# Reshaping a minibinder against a NifU family protein

The surface this binder covers is a stretch of helix near the target's N terminus, together with two neighboring patches of helix and loop. It mixes greasy side chains with polar and charged ones. The target is a SUF system NifU family Fe-S cluster assembly protein from Microbacteriaceae, and the binder is an 85-residue helical minibinder.

Target sequence: MSRQDLRNLYQDVLVDHSHERHGYGLLEDPTAESHGINRSCGDEITLHIRAGDGVIESVGWTGHGCAISQASASMLSDIVAGLTRDECTRCLDRFRSMLQSRGKDDGDEELLGDAVALSGVSLYPPRINCAMLAWTALEDGLTRIDA

Starting binder: GIAEEFEEAFDIFLKNAGSEKGYKAFKKLYRLFKEIVNDNDDDDNEDDANIFFLLLFLFNAGPEKLSEEEREELKALADYYARKA

Structure prediction before any mutation:
Amino acid sequence: MSRQDLRNLYQDVLVDHSHERHGYGLLEDPTAESHGINRSCGDEITLHIRAGDGVIESVGWTGHGCAISQASASMLSDIVAGLTRDECTRCLDRFRSMLQSRGKDDGDEELLGDAVALSGVSLYPPRINCAMLAWTALEDGLTRIDA
Amino acid sequence: GIAEEFEEAFDIFLKNAGSEKGYKAFKKLYRLFKEIVNDNDDDDNEDDANIFFLLLFLFNAGPEKLSEEEREELKALADYYARKA
């Protein structure tokens, strides 16, 4: 698969996630609830986590924000289902690193799945926090499970 | 040609974002953009292509969420890619 074919695929993935919004909707019986806000643009998210038996079973979310924050929450929802908290932290750290790379890091599809489609956001600093919003809410929510 | 179709789709897209007409223009513009980029495989252009796509994507979803600077950048990149077609 050519480099151009990969770019086209990731662009399609991003568009699809922004429309499909996997995990959209709050859960009825969450283990934890966290909130994220991007003060520079006013985007916000409420994230529910349902955890049991040492793993994250699912997440649910609502909020209003730009299409990048919506797609990122959708990708996060797919990734974390079935992962341990340590695995979620690895994904979160890898995702943050990708977004801080200034275009130098295309991500790791084995760990980040569809979220590598957001790697190009690291080229556009005004939108990095949009991509991080759901992931910082996840980080906070994971600490609340322990409490 | 492709350049003229791209410019026409972009004009419709800018004027109609948030409506069904704007969404149809976005889909056409996105297909034409991919053809232009595929025909011009150049490493120096990959960063600009990623930024242009992100701005198109954001504008399609909500033009009011772009800053004036982002809107100006979107228009400048559209002119650039029309010329490359």

Nothing here is measured: the structures are predicted, and every effect on binding is a judgment computed from the modelled interface. Each variant is compared with the parent sequence, the best design up to that point. Substitutions are always in the binder.

## K to R at position 34, N to S at position 38

What comes of changing two polar residues on helix 2? The variant is a better predicted binder. R34 keeps lysine's salt bridge to target D12 and adds hydrogen bonds to target N8 and Q11, while S38 gives up asparagine's bond to N8. Arginine's broad, donor-rich tip plausibly suits this polar cluster. Both substitutions carry forward.

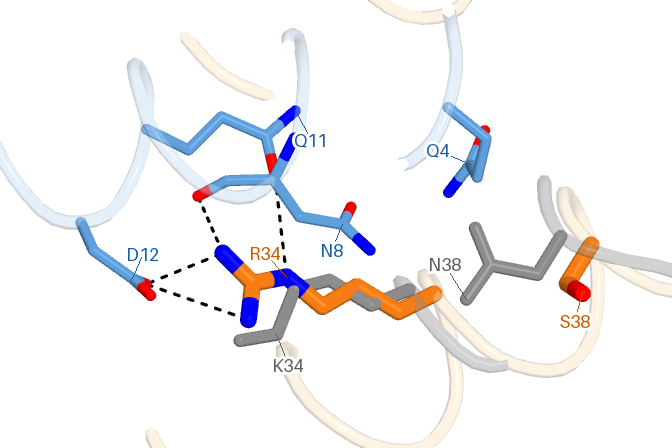
K to R at position 34 and N to S at position 38 beside target Q4, N8, Q11 and D12, with old side chains gray, new ones orange and target residues blue. These views use one predicted model apiece and draw its polar contacts as dashes; the discussion ignores those that don't recur across predictions.

## F to A at position 53, L to V at 54, L to Q at 55, L to P at 58

How does a remodelled helix 3 fare? It is predicted to bind far worse, with no reliable placement on the target. The original residues cover target L14, V15, I68, V121 and Y124. Smaller or polar replacements probably strip that cover, and proline may distort the helix.

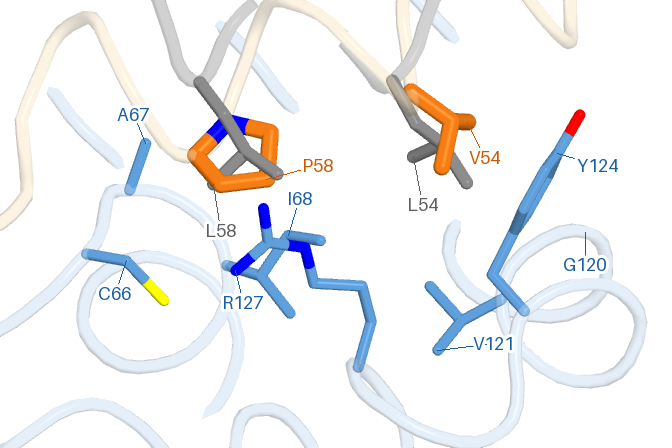
L to V at position 54 and L to P at position 58 near target C66, I68, V121 and R127.

## Y to W at position 23, D to E at position 43

What about a larger ring on helix 2 and a longer acid in a loop? The calculation disfavors the pair. W23 rests against target H19, which tyrosine only grazes, and neither acid holds a contact. Binder R34 loses its salt bridge to target D12, a possible cause.

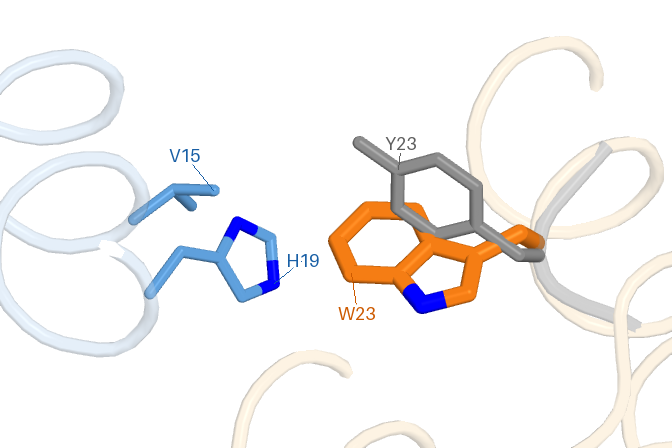
Y to W at position 23 beside target V15 and H19.

## S to T at position 19, Y to W at 23, F to L at 57, K to T at 65

How does that tryptophan do in different company? This variant is predicted to bind more tightly. W23 now lies against target V15, as does binder F26. L57 keeps target L14, V15 and A67 but lets go of S18 and I68. T65 preserves a backbone hydrogen bond to target R127 and adds contact with C66, while T19 makes no lasting contact.

The smaller leucine may let the helices settle around V15, though no substitution can be credited alone. All four join the parent sequence.

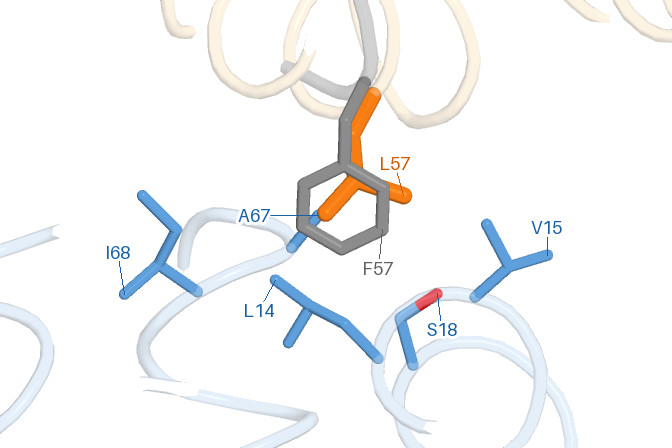
F to L at position 57 among target L14, V15, S18, A67 and I68.

## F to Y at position 26, E to K at 46, N to L at 50, E to K at 70

What follows when two charges flip alongside two other substitutions? The result is a much poorer predicted binder with no dependable pose. In the parent sequence, E46 pairs with target R3 and R7, and E70 with target R127, so lysines there would likely be repelled. Leucine also cannot make N50's hydrogen bond to the target G120 backbone.

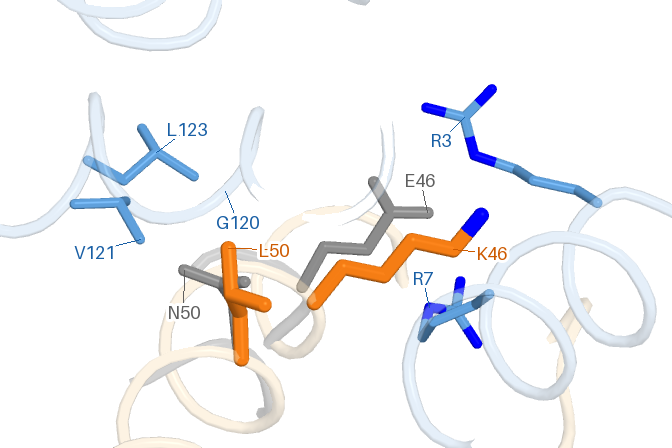
N to L at position 50 and E to K at position 46, laid onto the parent pose near target R3, R7, G120 and L123.

## R to Q at position 34, N to W at 50, T to S at 65, E to L at 73

What is the effect of reworking these polar positions? Predicted binding weakens. Q34 retains only packing against target N8. W50 reaches target Q11 but drops the bond to G120, S65 leaves target C66, and L73 cannot hydrogen bond to target Y124. The added bulk apparently fails to repay the lost polar contacts.

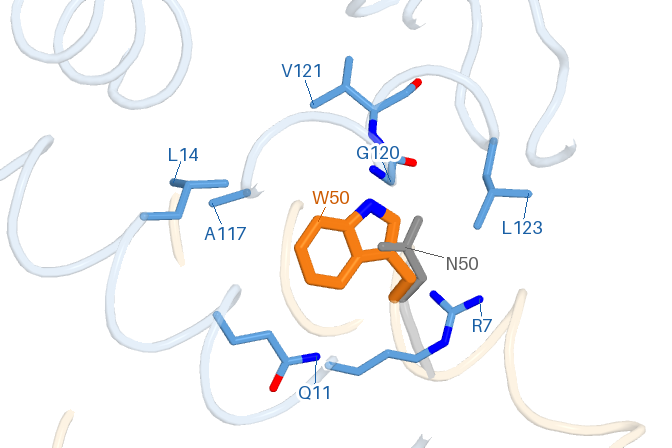
N to W at position 50 near target Q11, G120 and L123.

## R to F at position 34, L to I at position 58

How do an aromatic ring and a leucine isomer perform? They are strongly disfavored by the calculation. F34 lies against target Q4 and N8 but has none of arginine's hydrogen bonds or charge, and I58 loses target C66. Either loss could contribute.

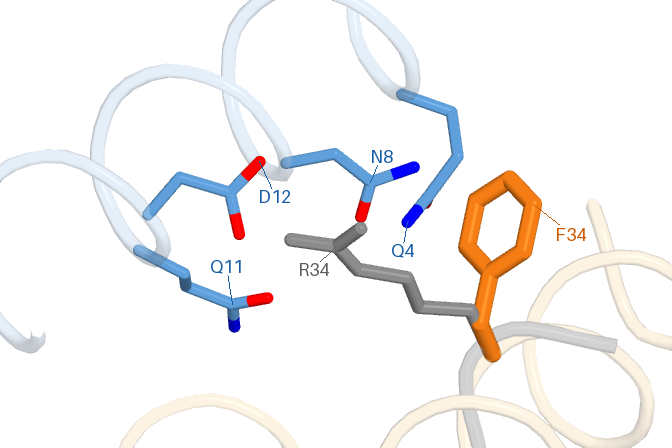
R to F at position 34 beside target Q4, N8, Q11 and D12.

## L to W at position 57, E to M at position 70

What happens with tryptophan on helix 3 and methionine on helix 4? The variant is predicted to bind far more weakly, and its position is uncertain. Tryptophan may crowd the space by target L14, V15 and A67. Methionine cannot reproduce E70's bonds to target Y124 and R127.

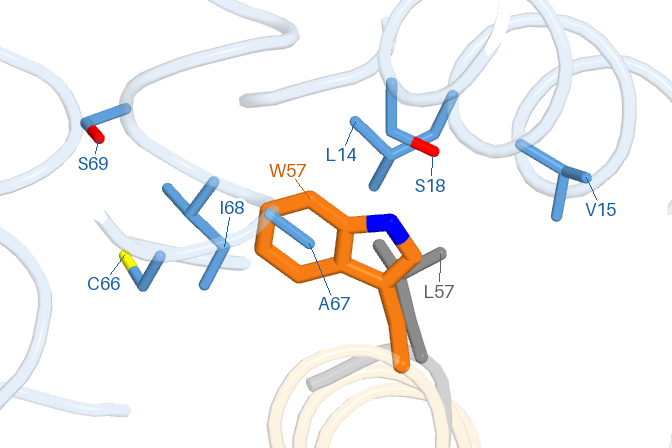
L to W at position 57, laid onto the parent pose near target L14, V15, A67 and I68.

## F to N at position 33, F to D at 53, L to R at 55, E to R at 73

How is a more polar binding face received? It is heavily disfavored, with no trustworthy model of the complex. Aspartate would put a charge where F53 covers target L14 and V15, which is probably costly. The arginines replace two partners of target Y124, whereas F33 only brushes the target.

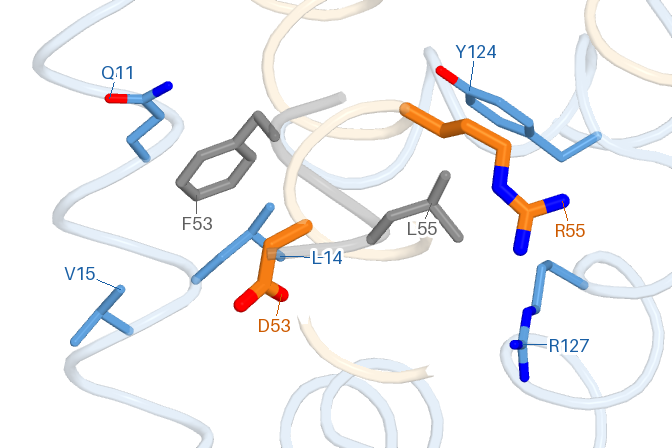
F to D at position 53 and L to R at position 55 near target L14, V15, Y124 and R127.

## R to V at position 34, D to E at 47, L to V at 54, L to M at 66

Where do two valines and two conservative swaps lead? They give a far poorer predicted binder without a settled pose. Valine cannot supply R34's polar bonds and may fall short of target V121 from position 54. The swaps facing target L123 and R127 look milder, but their share is unknown.

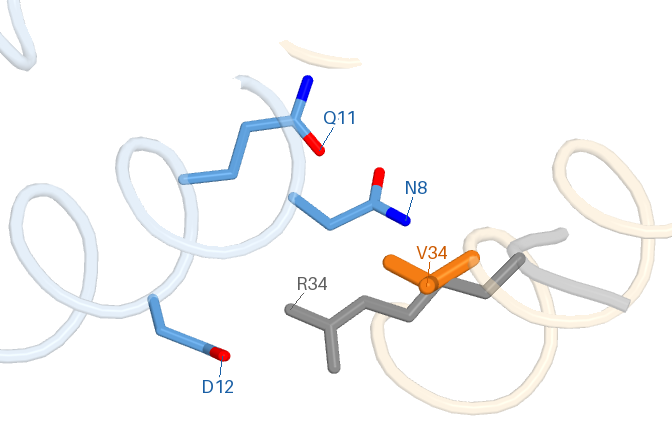
R to V at position 34 beside target N8, Q11 and D12.

## Y to I at position 30, F to I at 33, S to K at 38, E to A at 46

What does this set on helices 2 and 3 do? The calculation disfavors it sharply, and the binder shifts. None of the new residues holds a contact, and binder F52 moves onto target Q11 and V15. Y30's hydrogen bonds to target Q11 and D12 disappear, as do E46's salt bridges, whose loss may loosen that end of helix 3.

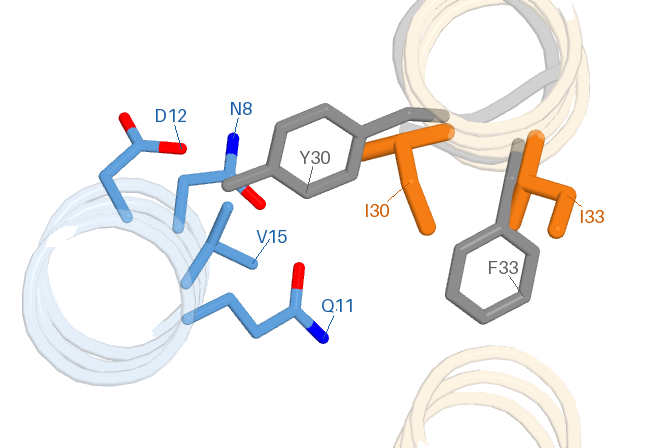
Y to I at position 30 and F to I at position 33 near target N8, Q11, D12 and V15.

## L to M at position 57, L to Q at position 66

What if these two leucines are replaced? The variant is predicted to bind worse. M57 touches the same target residues as leucine, and position 66 still only skims target R127. Hydrogen bonds from binder Y30, R34 and N50 drop out, but the local contacts do not explain why.

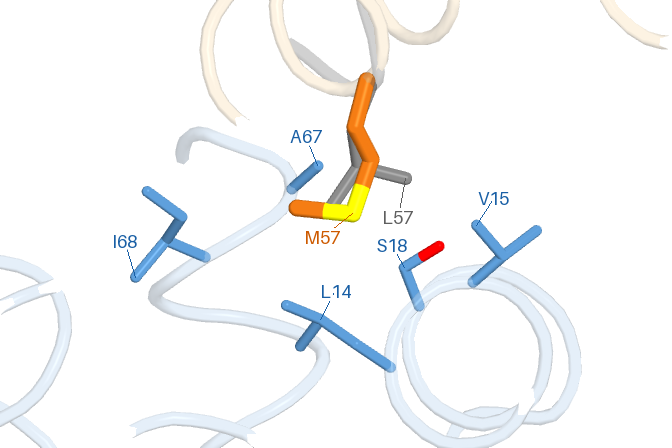
L to M at position 57 among target L14, V15 and A67.

## E to P at position 46, F to L at position 53

How does helix 3 respond to this pair? Predicted binding is much weaker. P46 forfeits the salt bridges to target R3 and R7. L53 still meets target Q11 but no longer L14 or V15, suggesting that leucine is too small to span this patch.

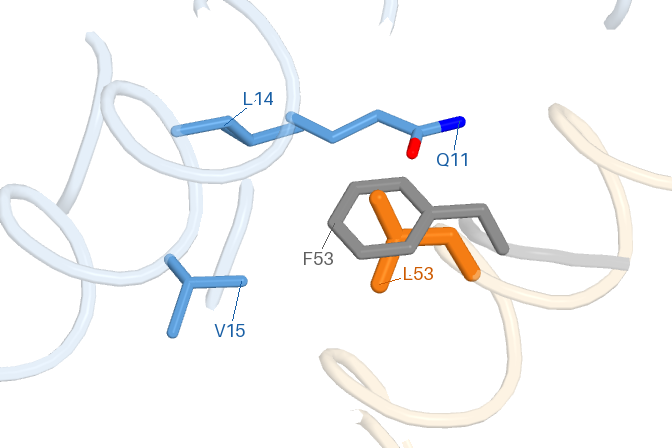
F to L at position 53 beside target Q11, L14 and V15.

## W to Y at position 23, E to I at 46, D to E at 47, L to N at 57

What if tyrosine returns alongside three substitutions on helix 3? The variant is predicted to bind much worse, and no convincing pose emerges. Likely liabilities are the missing acid opposite target R3 and R7, and a polar amide facing greasy target L14 and V15.

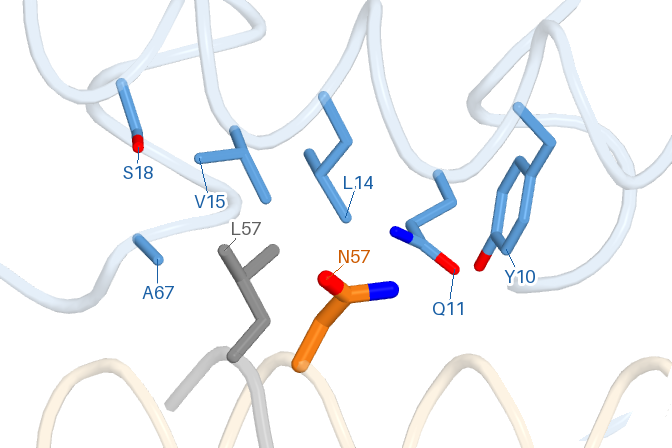
L to N at position 57 near target L14, V15, S18 and A67.

## Y to I at position 30, L to M at position 58

What do isoleucine on helix 2 and methionine on helix 3 bring? The calculation favors them. M58 keeps leucine's contacts with target C66, I68 and R127, and binder L54 now reaches I68 too. I30 barely meets target Q11, so tyrosine's hydrogen bonds appear dispensable, as does N50's bond to target G120, which also goes. Flexible methionine may improve the fit, though the contacts explain the gain only partly. Both substitutions are kept.

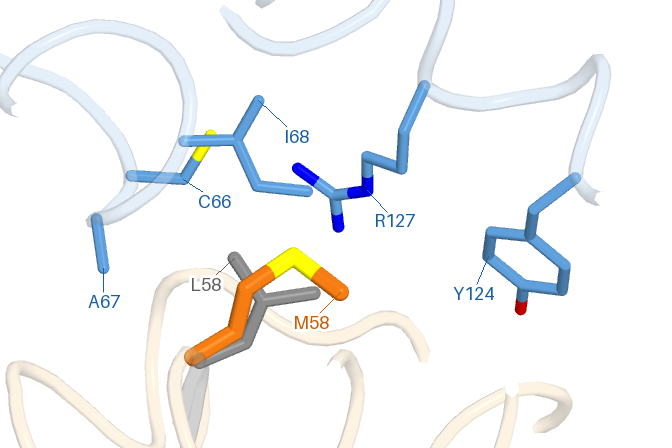
L to M at position 58 among target C66, I68, Y124 and R127.

## R to Q at position 34, E to Y at 46, F to L at 53, L to F at 54

What if the phenylalanine moves one position along while two charges go? This is a far poorer predicted binder. F54 touches a broad patch including target L14, I68 and Y124, but L53 loses L14 and V15, and binder L55 and E73 release Y124. Q34 still hydrogen bonds, yet neither it nor Y46 can form a salt bridge. Wider contact at one position evidently need not help overall.

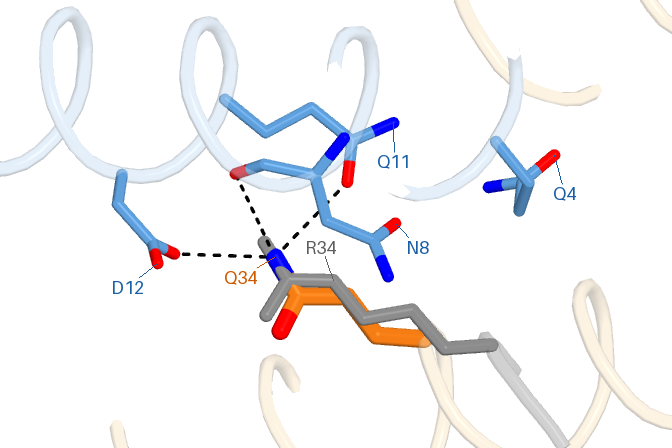
R to Q at position 34 beside target Q4, N8, Q11 and D12.

## F to H at position 26, R to K at 34, F to L at 53, L to K at 57

How do these substitutions across helices 2 and 3 turn out? They are strongly disfavored, leaving the binder's placement unresolved. F26, F53 and L57 all cover target V15 in the parent sequence. Making that cover smaller and more polar, with a charge at 57, is a plausible cause.

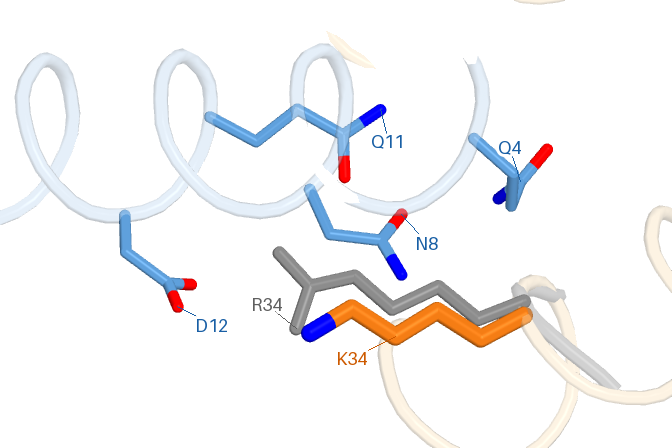
R to K at position 34, laid onto the parent pose beside target N8, Q11 and D12.

## R to K at position 34, M to A at position 58

What does lysine do when paired with alanine at 58? The variant is predicted to bind far more weakly. K34 keeps the salt bridge to target D12 but loses the hydrogen bonds to N8 and Q11. A58 only grazes target C66, I68 and R127, probably leaving a gap that binder A61's new contact with C66 cannot fill.

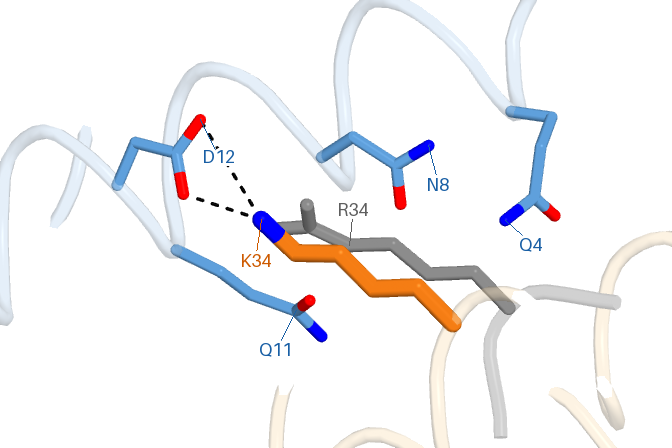
R to K at position 34 near target Q4, N8, Q11 and D12.

## What this target wants

The best design is the variant with Y to I at position 30 and L to M at position 58, which inherits T19, W23, R34, S38, L57 and T65. It is predicted to bind far better than the starting binder, with a confidently modelled interface.

Final binder: GIAEEFEEAFDIFLKNAGTEKGWKAFKKLIRLFREIVSDNDDDDNEDDANIFFLLLLMFNAGPETLSEEEREELKALADYYARKA

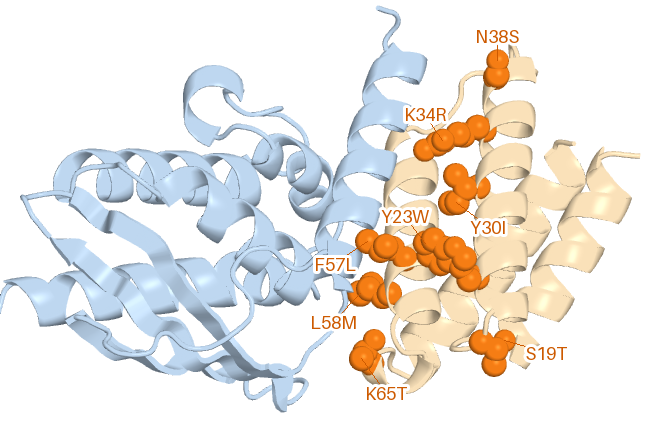
The final complex, with the target pale blue, the binder pale orange and side chains that differ from the start as orange spheres.

Since substitutions always come in groups, preferences at single positions are inferences. The predictions favor a hydrophobic center: aromatic W23, F26 and F53 around target V15, leucine at 57 beside them, L54 against target I68 and V121, and methionine at 58 against target C66, I68 and R127. Binder I51 and L55 cover target Y124.

Around that center, they favor matched polar partners: arginine at 34 for target N8, Q11 and D12, glutamate at 46 for target R3 and R7, and glutamates at 70 and 73 for target Y124, with E70 also pairing with R127. T65 adds contact with target C66 and a backbone bond to R127.

The calculation disfavors variants that shrink F53, cut position 58 to alanine, put polar residues in the center or prolines in helix 3, replace R34, or remove the acids facing the target's arginines.